# Side-chain replacements in a nanobody against a PadR family transcriptional regulator

The starting design is a 112-residue nanobody (VHH) that sets all three CDR loops against helices and an adjoining loop of its target, a PadR family transcriptional regulator.

Target sequence: MGNRTDIWQGTLALMVLKTLATMGPQHGYGIARRIEQTSGDALALNYGTLYPALLKLEQEGAIASEWGLSENNRKAKFYKLTRTGHAQLKREAKEWNQTTAILARFLEGESA

Starting design: EVQLVESGGGLVQAGGSLRLSCVASGIPINLLLMAWYRQPPGNERDWVATIILFKTSYADSVKGRFTVSRDNAKNTLYLQMNSLEPEDTATYYCWDWLNDIWGQGTLVTVSS

Backbone model:
Amino acid sequence: MGNRTDIWQGTLALMVLKTLATMGPQHGYGIARRIEQTSGDALALNYGTLYPALLKLEQEGAIASEWGLSENNRKAKFYKLTRTGHAQLKREAKEWNQTTAILARFLEGESA
Amino acid sequence: EVQLVESGGGLVQAGGSLRLSCVASGIPINLLLMAWYRQPPGNERDWVATIILFKTSYADSVKGRFTVSRDNAKNTLYLQMNSLEPEDTATYYCWDWLNDIWGQGTLVTVSS
């Protein structure tokens, strides 16, 4: 039992892709913080949860990284969506919308 | 066409209750992340509540008085507002983060 939030790896990947599409290139802390802010702090992401998702997305070619300087003039790895990553985001968002429609009919009464 | 349509706003006396609805059309109500925001007259849009996967979160000013929920069968997100105060007067919006869709809003006016 690890953390305050249990989300599936695929869902985190989708959140990362959407975040980068919205804000552009960003380091890992910035990505984590944006997801937390967007959720109204309902999610608490640490780098140990986020980093495996970033690594997998990079290995799949959906994001690319390079070293740069952060706002504090410190070395940070910046991630950006590739063309493959944009296509993946569009496809997975569409699939999520379709899957949600099916699940909504099946999951009557499901509380949040 | 993909839309979110809020309803249920109106004039209510302090201490009263209202339930707002946000009906999604053209897409299913999103199970990933949806939120309620409000814009008081002459002010910027403020975060009210978020529902993300299995969790909810609330702004401190509404905690204990407001409850967000969803009804998947009706493709609807709800905001139950109890113990309303004049400071809750605002136009209330629902937001689908993944699809980047805002509703047009529903006005809530709380009189003293």

Numbering is sequential along each chain and follows no antibody scheme. CDR1 lies across the target helix bearing W96 and T100, while CDR2 covers the target's S39 to L43 stretch. CDR3 presses W97 and L98 against a surface that includes target L14, M15, K18 and W96. All structures and outcomes here are computed rather than measured, so real binding may differ.

## Step 1: P28T/D100T

Predicted effect on affinity, P28T/D100T: essentially none. In CDR1, threonine rests against target T100 and A101 as proline does. In CDR3, the other threonine turns a glancing contact with target K18 into a hydrogen bond, but binder I52 loses touch with target M15. These changes may offset each other, and the starting design remains the current lead.

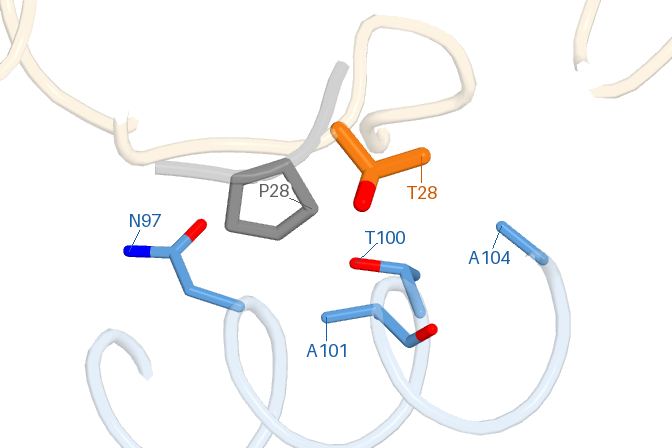
P28T beside target N97, T100, A101 and A104, with the old side chain gray, the new one orange and target residues blue. Dashes in these pictures mark polar contacts in a single prediction; the text counts only contacts that most of the models share.

## Step 2: I29L/W97F

With I29L/W97F, the binder is predicted to bind less avidly. In the current lead, CDR1's I29 has no consistent target contact, whereas CDR3's W97 lies against target M15, K18 and T38. The variant cannot be placed reliably. Phenylalanine may be too small to span that surface, though I29L could also disturb its own loop.

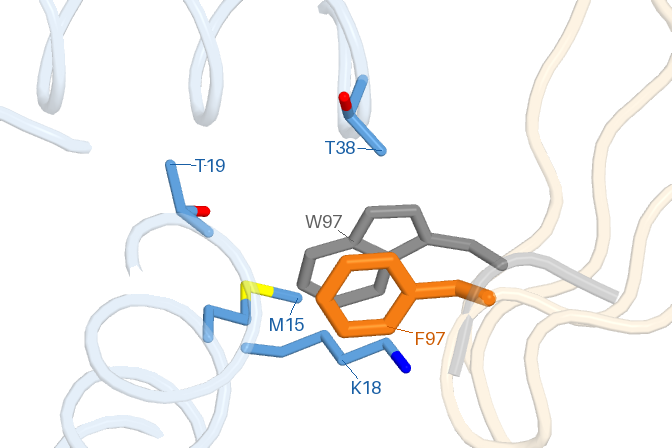
W97F with target M15, K18, T19 and T38.

## Step 3: P28T/S57T

As modelled, the P28T/S57T variant looks like a far better binder than the current lead. Binder position 28 keeps its contacts. In CDR2, S57 hydrogen-bonds to the backbone of target G40, and T57 bonds to that of S39 as well. It stays against target A42, which binder K55 releases. The branched threonine may hold its hydroxyl in a better orientation, although neither replacement is tested alone. Both are carried forward.

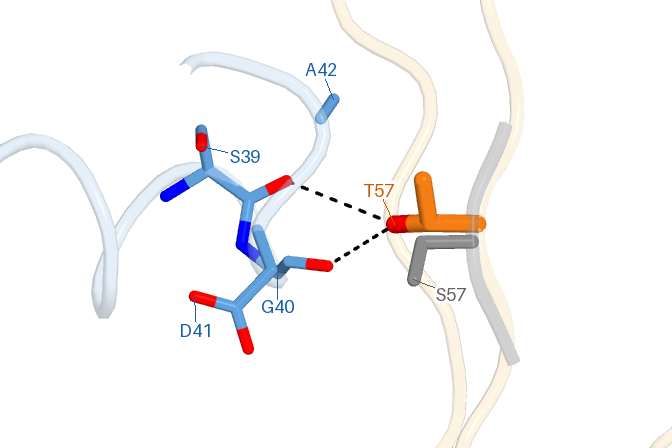
S57T with target S39, G40, D41 and A42.

## Step 4: L33T/T50V

For L33T/T50V, we expect much weaker binding than the current lead's. Before the change, L33 in CDR1 meets target T38 and T50 in CDR2 meets target S39; afterwards, no dependable complex emerges. Shortening the leucine may cost nonpolar contact, while valine keeps threonine's shape but removes its hydroxyl.

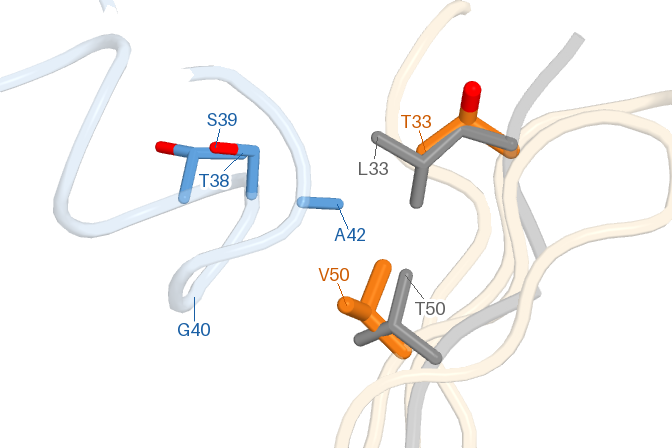
T50V and L33T with target T38, S39, G40 and A42.

## Step 5: I52V

Predicted effect on affinity, I52V: beneficial. In CDR2, isoleucine touches target M15 and L43, whereas valine sits against S39, A42 and L43. Binder L33 also gains target S39, and binder K55 regains target A42. Removing one carbon plausibly lets the loop settle closer while remaining hydrophobic. I52V joins the current lead.

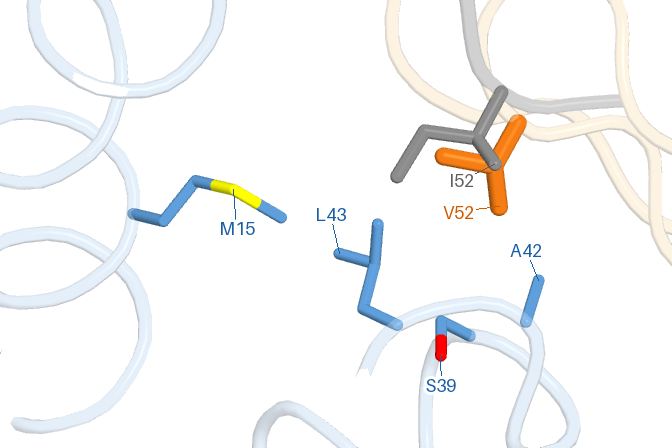
I52V with target M15, S39, A42 and L43.

## Step 6: V52D

With V52D, the binder is expected to bind far less avidly. Valine's fit against target S39, A42 and L43 gives way to an uncertain placement of the whole binder. A likely reason is the cost of stripping water from a carboxylate at a site with no positive partner.

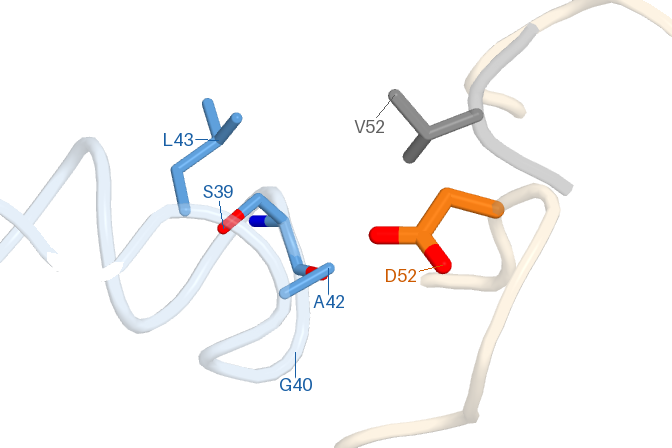
V52D with target S39, G40, A42 and L43.

## Step 7: I27L/L98I

In the prediction, I27L/L98I looks like a far worse binder than the current lead. CDR1's I27 only grazes target N97, but CDR3's L98 nestles among target L14, A93 and W96, its backbone hydrogen-bonded to K18. The variant has no reliable binding geometry. Isoleucine branches nearer the backbone and may fit this niche poorly, though I27L could contribute.

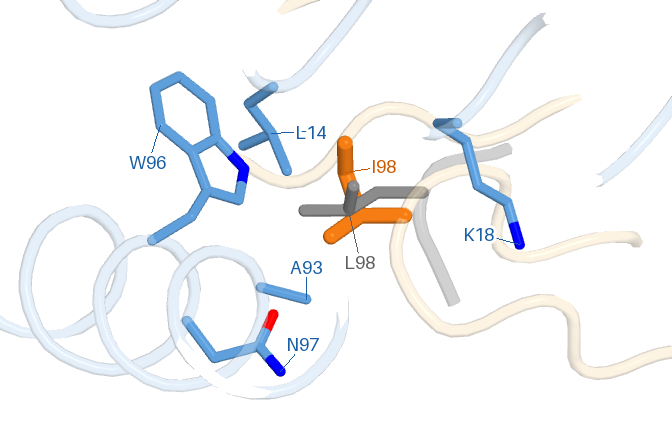
L98I with target L14, K18, A93, W96 and N97.

## Step 8: L31F/I51Y

For L31F/I51Y, we expect much stronger binding than the current lead's. In CDR1, L31 touches target T100 and L103, and phenylalanine extends that reach to A104 and L107. In CDR2, I51 has no lasting contact, whereas tyrosine reaches target A112.

Binder V52 and K55 lose their packing against target A42, and K55 also loses a hydrogen bond to its backbone. The extra nonpolar surface covered by the aromatic rings appears to outweigh these losses. The replacements are carried forward together.

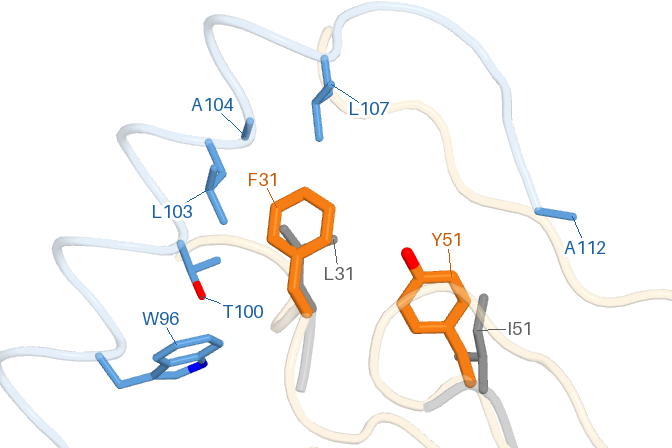
L31F and I51Y with target W96, T100, L103, A104, L107 and A112.

## Step 9: T28L/W97M

Predicted effect on affinity, T28L/W97M: strongly detrimental. In the current lead, binder T28 lies on target T100 and A101, and binder W97 on target M15, K18 and T38. The variant's position is unresolved. Flexible methionine may be a poor substitute for a broad indole ring, consistent with step 2, but neither step isolates the tryptophan.

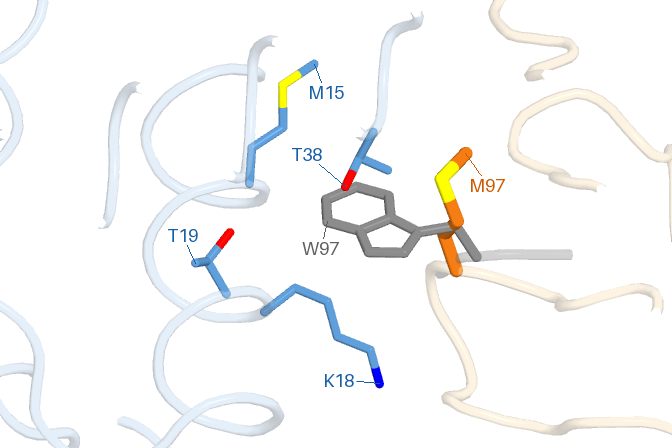
W97M with target M15, K18, T19 and T38.

## Step 10: L33T

With L33T alone, the binder is predicted to bind far less avidly. Leucine now spans target T38 and S39, and the threonine variant finds no convincing arrangement. The shorter, more polar side chain probably cannot fill that space. This could account for step 4, leaving the effect of T50V unknown.

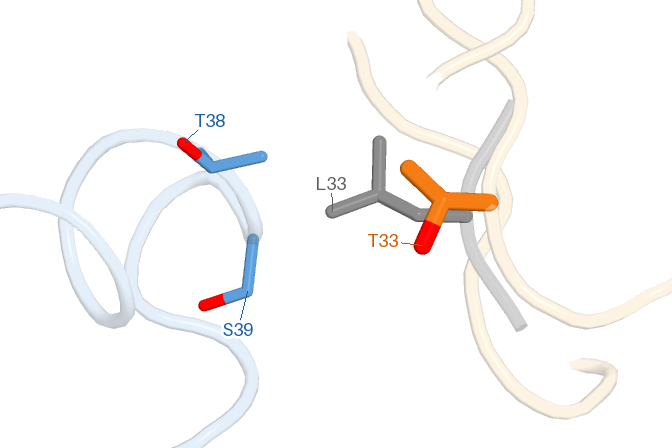
L33T with target T38 and S39.

## Step 11: N30G/F31L

As modelled, N30G/F31L looks like a much worse binder than the current lead. Binder N30 hydrogen-bonds to target W96 and N97, while glycine makes no stable contact. Leucine at binder position 31 keeps target T100 but gives up L103, A104 and L107.

Elsewhere, binder R19 loses its salt bridge to target E110, and binder I27 and Y51 leave target N97 and A112, respectively. The spread of these losses suggests that this CDR1 pair helps seat the wider interface.

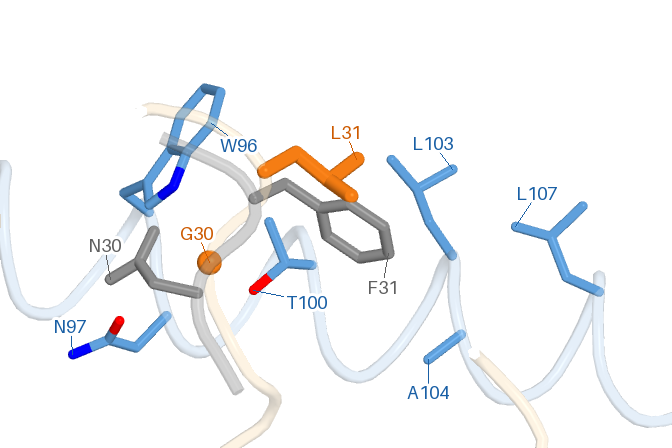
F31L and N30G with target W96, N97, T100, L103, A104 and L107.

## Step 12: Y51I/L98F

For Y51I/L98F, we expect far weaker binding than the current lead's. The replacements remove the tyrosine that reaches target A112 and enlarge the side chain lodged among target L14, A93 and W96. No trustworthy complex results. Phenylalanine may crowd that niche, but its effect cannot be separated from the reversion.

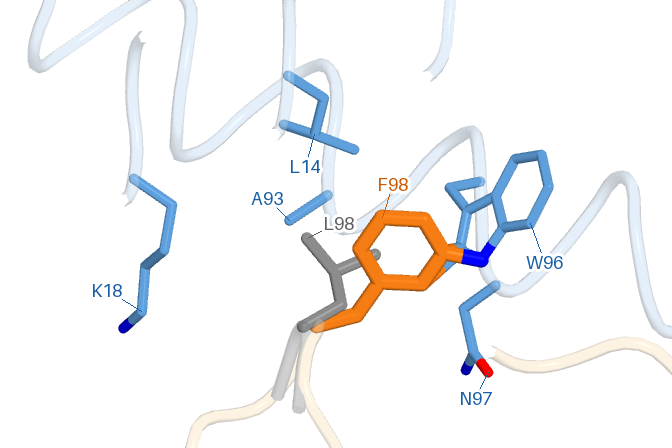
L98F with target L14, K18, A93, W96 and N97.

## Step 13: N30I

Predicted effect on affinity, N30I: strongly detrimental. Isoleucine's side chain cannot reproduce asparagine's hydrogen bonds to target W96 and N97, and the binder's placement becomes uncertain. Together with step 11, this single replacement suggests that the position needs a polar group, for which nonpolar bulk is no substitute.

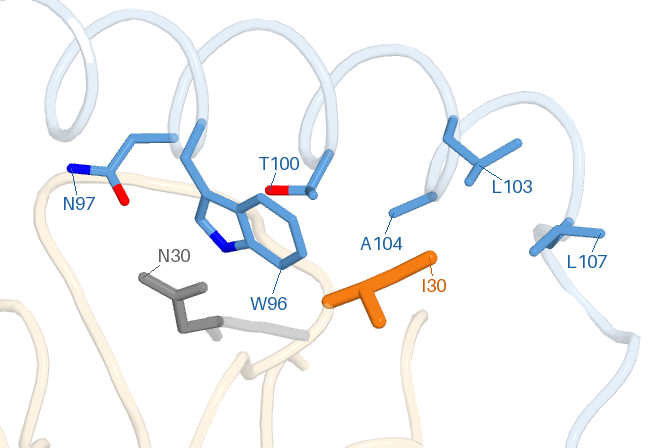
N30I with target W96, N97, T100, L103, A104 and L107.

## Step 14: I29F/F31L

With I29F/F31L, the binder is expected to bind much less avidly. Binder I29 only brushes target T100, whereas binder F31 covers target T100, L103, A104 and L107. The variant cannot be positioned with confidence. A ring at position 29 apparently fails to replace the one at 31 and may itself distort CDR1.

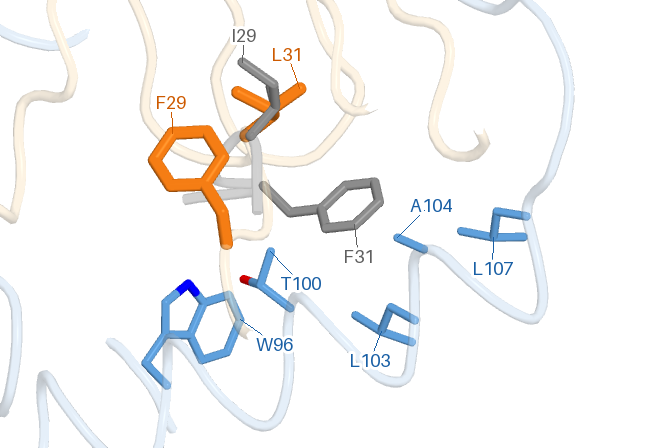
F31L and I29F, with the variant laid onto the earlier design's pose, beside target W96, T100, L103, A104 and L107.

## Step 15: K55P

In the prediction, K55P looks like a far worse binder than the current lead. Lysine and proline both merely skim target A42, so direct contact does not explain the result. However, binder V52 loses target S39 and L43, and the salt bridge from binder R19 to target E110 disappears. Proline restricts the backbone and lacks an amide hydrogen, so it may reshape CDR2.

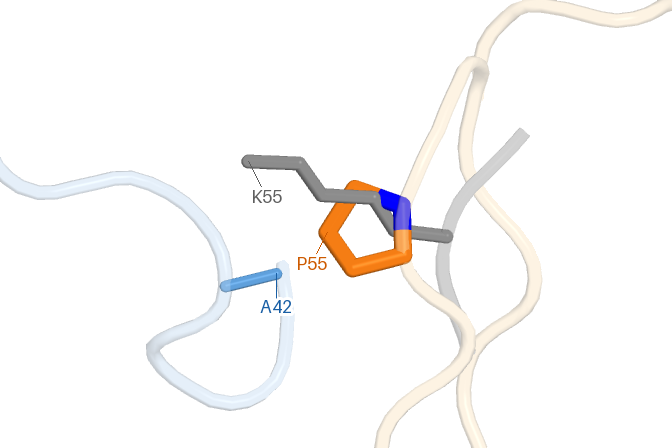
K55P with target A42.

## Step 16: V52S/D100V

For V52S/D100V, we expect much weaker binding than the current lead's. Beforehand, binder V52 rests on target S39 and L43, and binder D100 lightly touches target K18. The variant yields no dependable geometry. Serine may be too small and polar beside target L43, echoing the polar replacement in step 6, while losing a negative charge near the lysine could add to the cost.

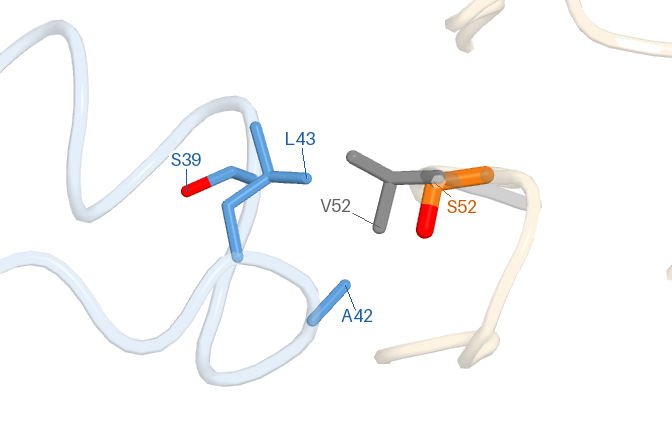
V52S with target S39, A42 and L43.

## Step 17: T28I/D100Y

Predicted effect on affinity, T28I/D100Y: strongly detrimental. Both replacements add bulk, at binder position 28 against target T100 and A101, and at binder position 100 near target K18. Crowding or loss of polarity is possible at either site, but without a reliable complex the cause remains open.

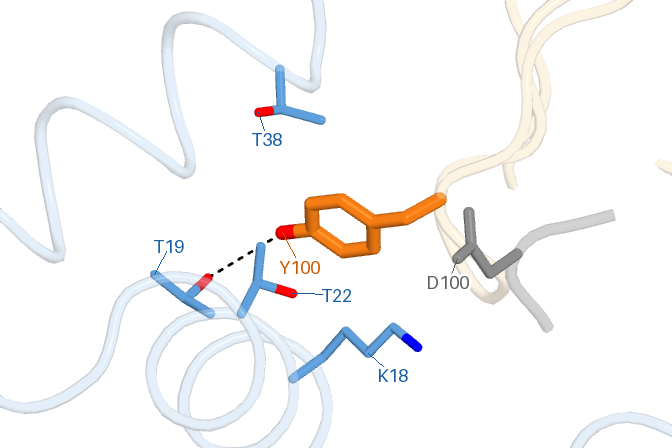
D100Y with target K18, T19, T22 and T38.

## The final design

The best design overall is the one from step 8, carrying P28T/L31F/I51Y/I52V/S57T. It is predicted to bind far better than the starting design, and its interface is modelled with confidence.

Final sequence: EVQLVESGGGLVQAGGSLRLSCVASGITINFLLMAWYRQPPGNERDWVATYVLFKTTYADSVKGRFTVSRDNAKNTLYLQMNSLEPEDTATYYCWDWLNDIWGQGTLVTVSS

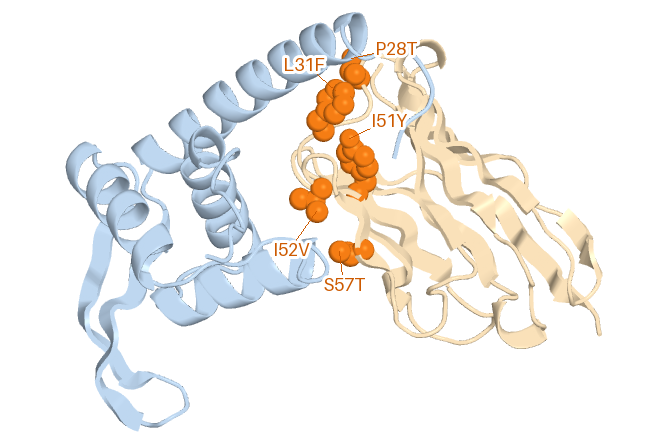
The whole final complex, with the target pale blue, the binder pale orange and side chains that differ from the start as orange spheres.

## What this target wants from a binder

In CDR1, the predictions favor a hydrogen-bonding asparagine at position 30, facing target W96 and N97, and leucine at 33, against target T38 and S39. They also favor the aromatic pair F31 and Y51, which extends the binder's coverage toward target L107 and A112. Nearby, framework R19 pairs with target E110.

In CDR2, they favor a compact hydrophobic valine at 52, beside target L43, and probably threonine at 57, bonded to the backbone of target S39 and G40. In CDR3, the best design keeps a broad tryptophan at 97 and a leucine at 98 against the target surface around L14, M15 and K18, although the evidence for both comes from paired replacements.

The predictions disfavor isoleucine at binder position 30, threonine at 33, a negative charge at 52 and proline at 55. With less certainty, they also argue against serine at 52, larger hydrophobic residues at 28 and 100, and changes of shape at 97 and 98.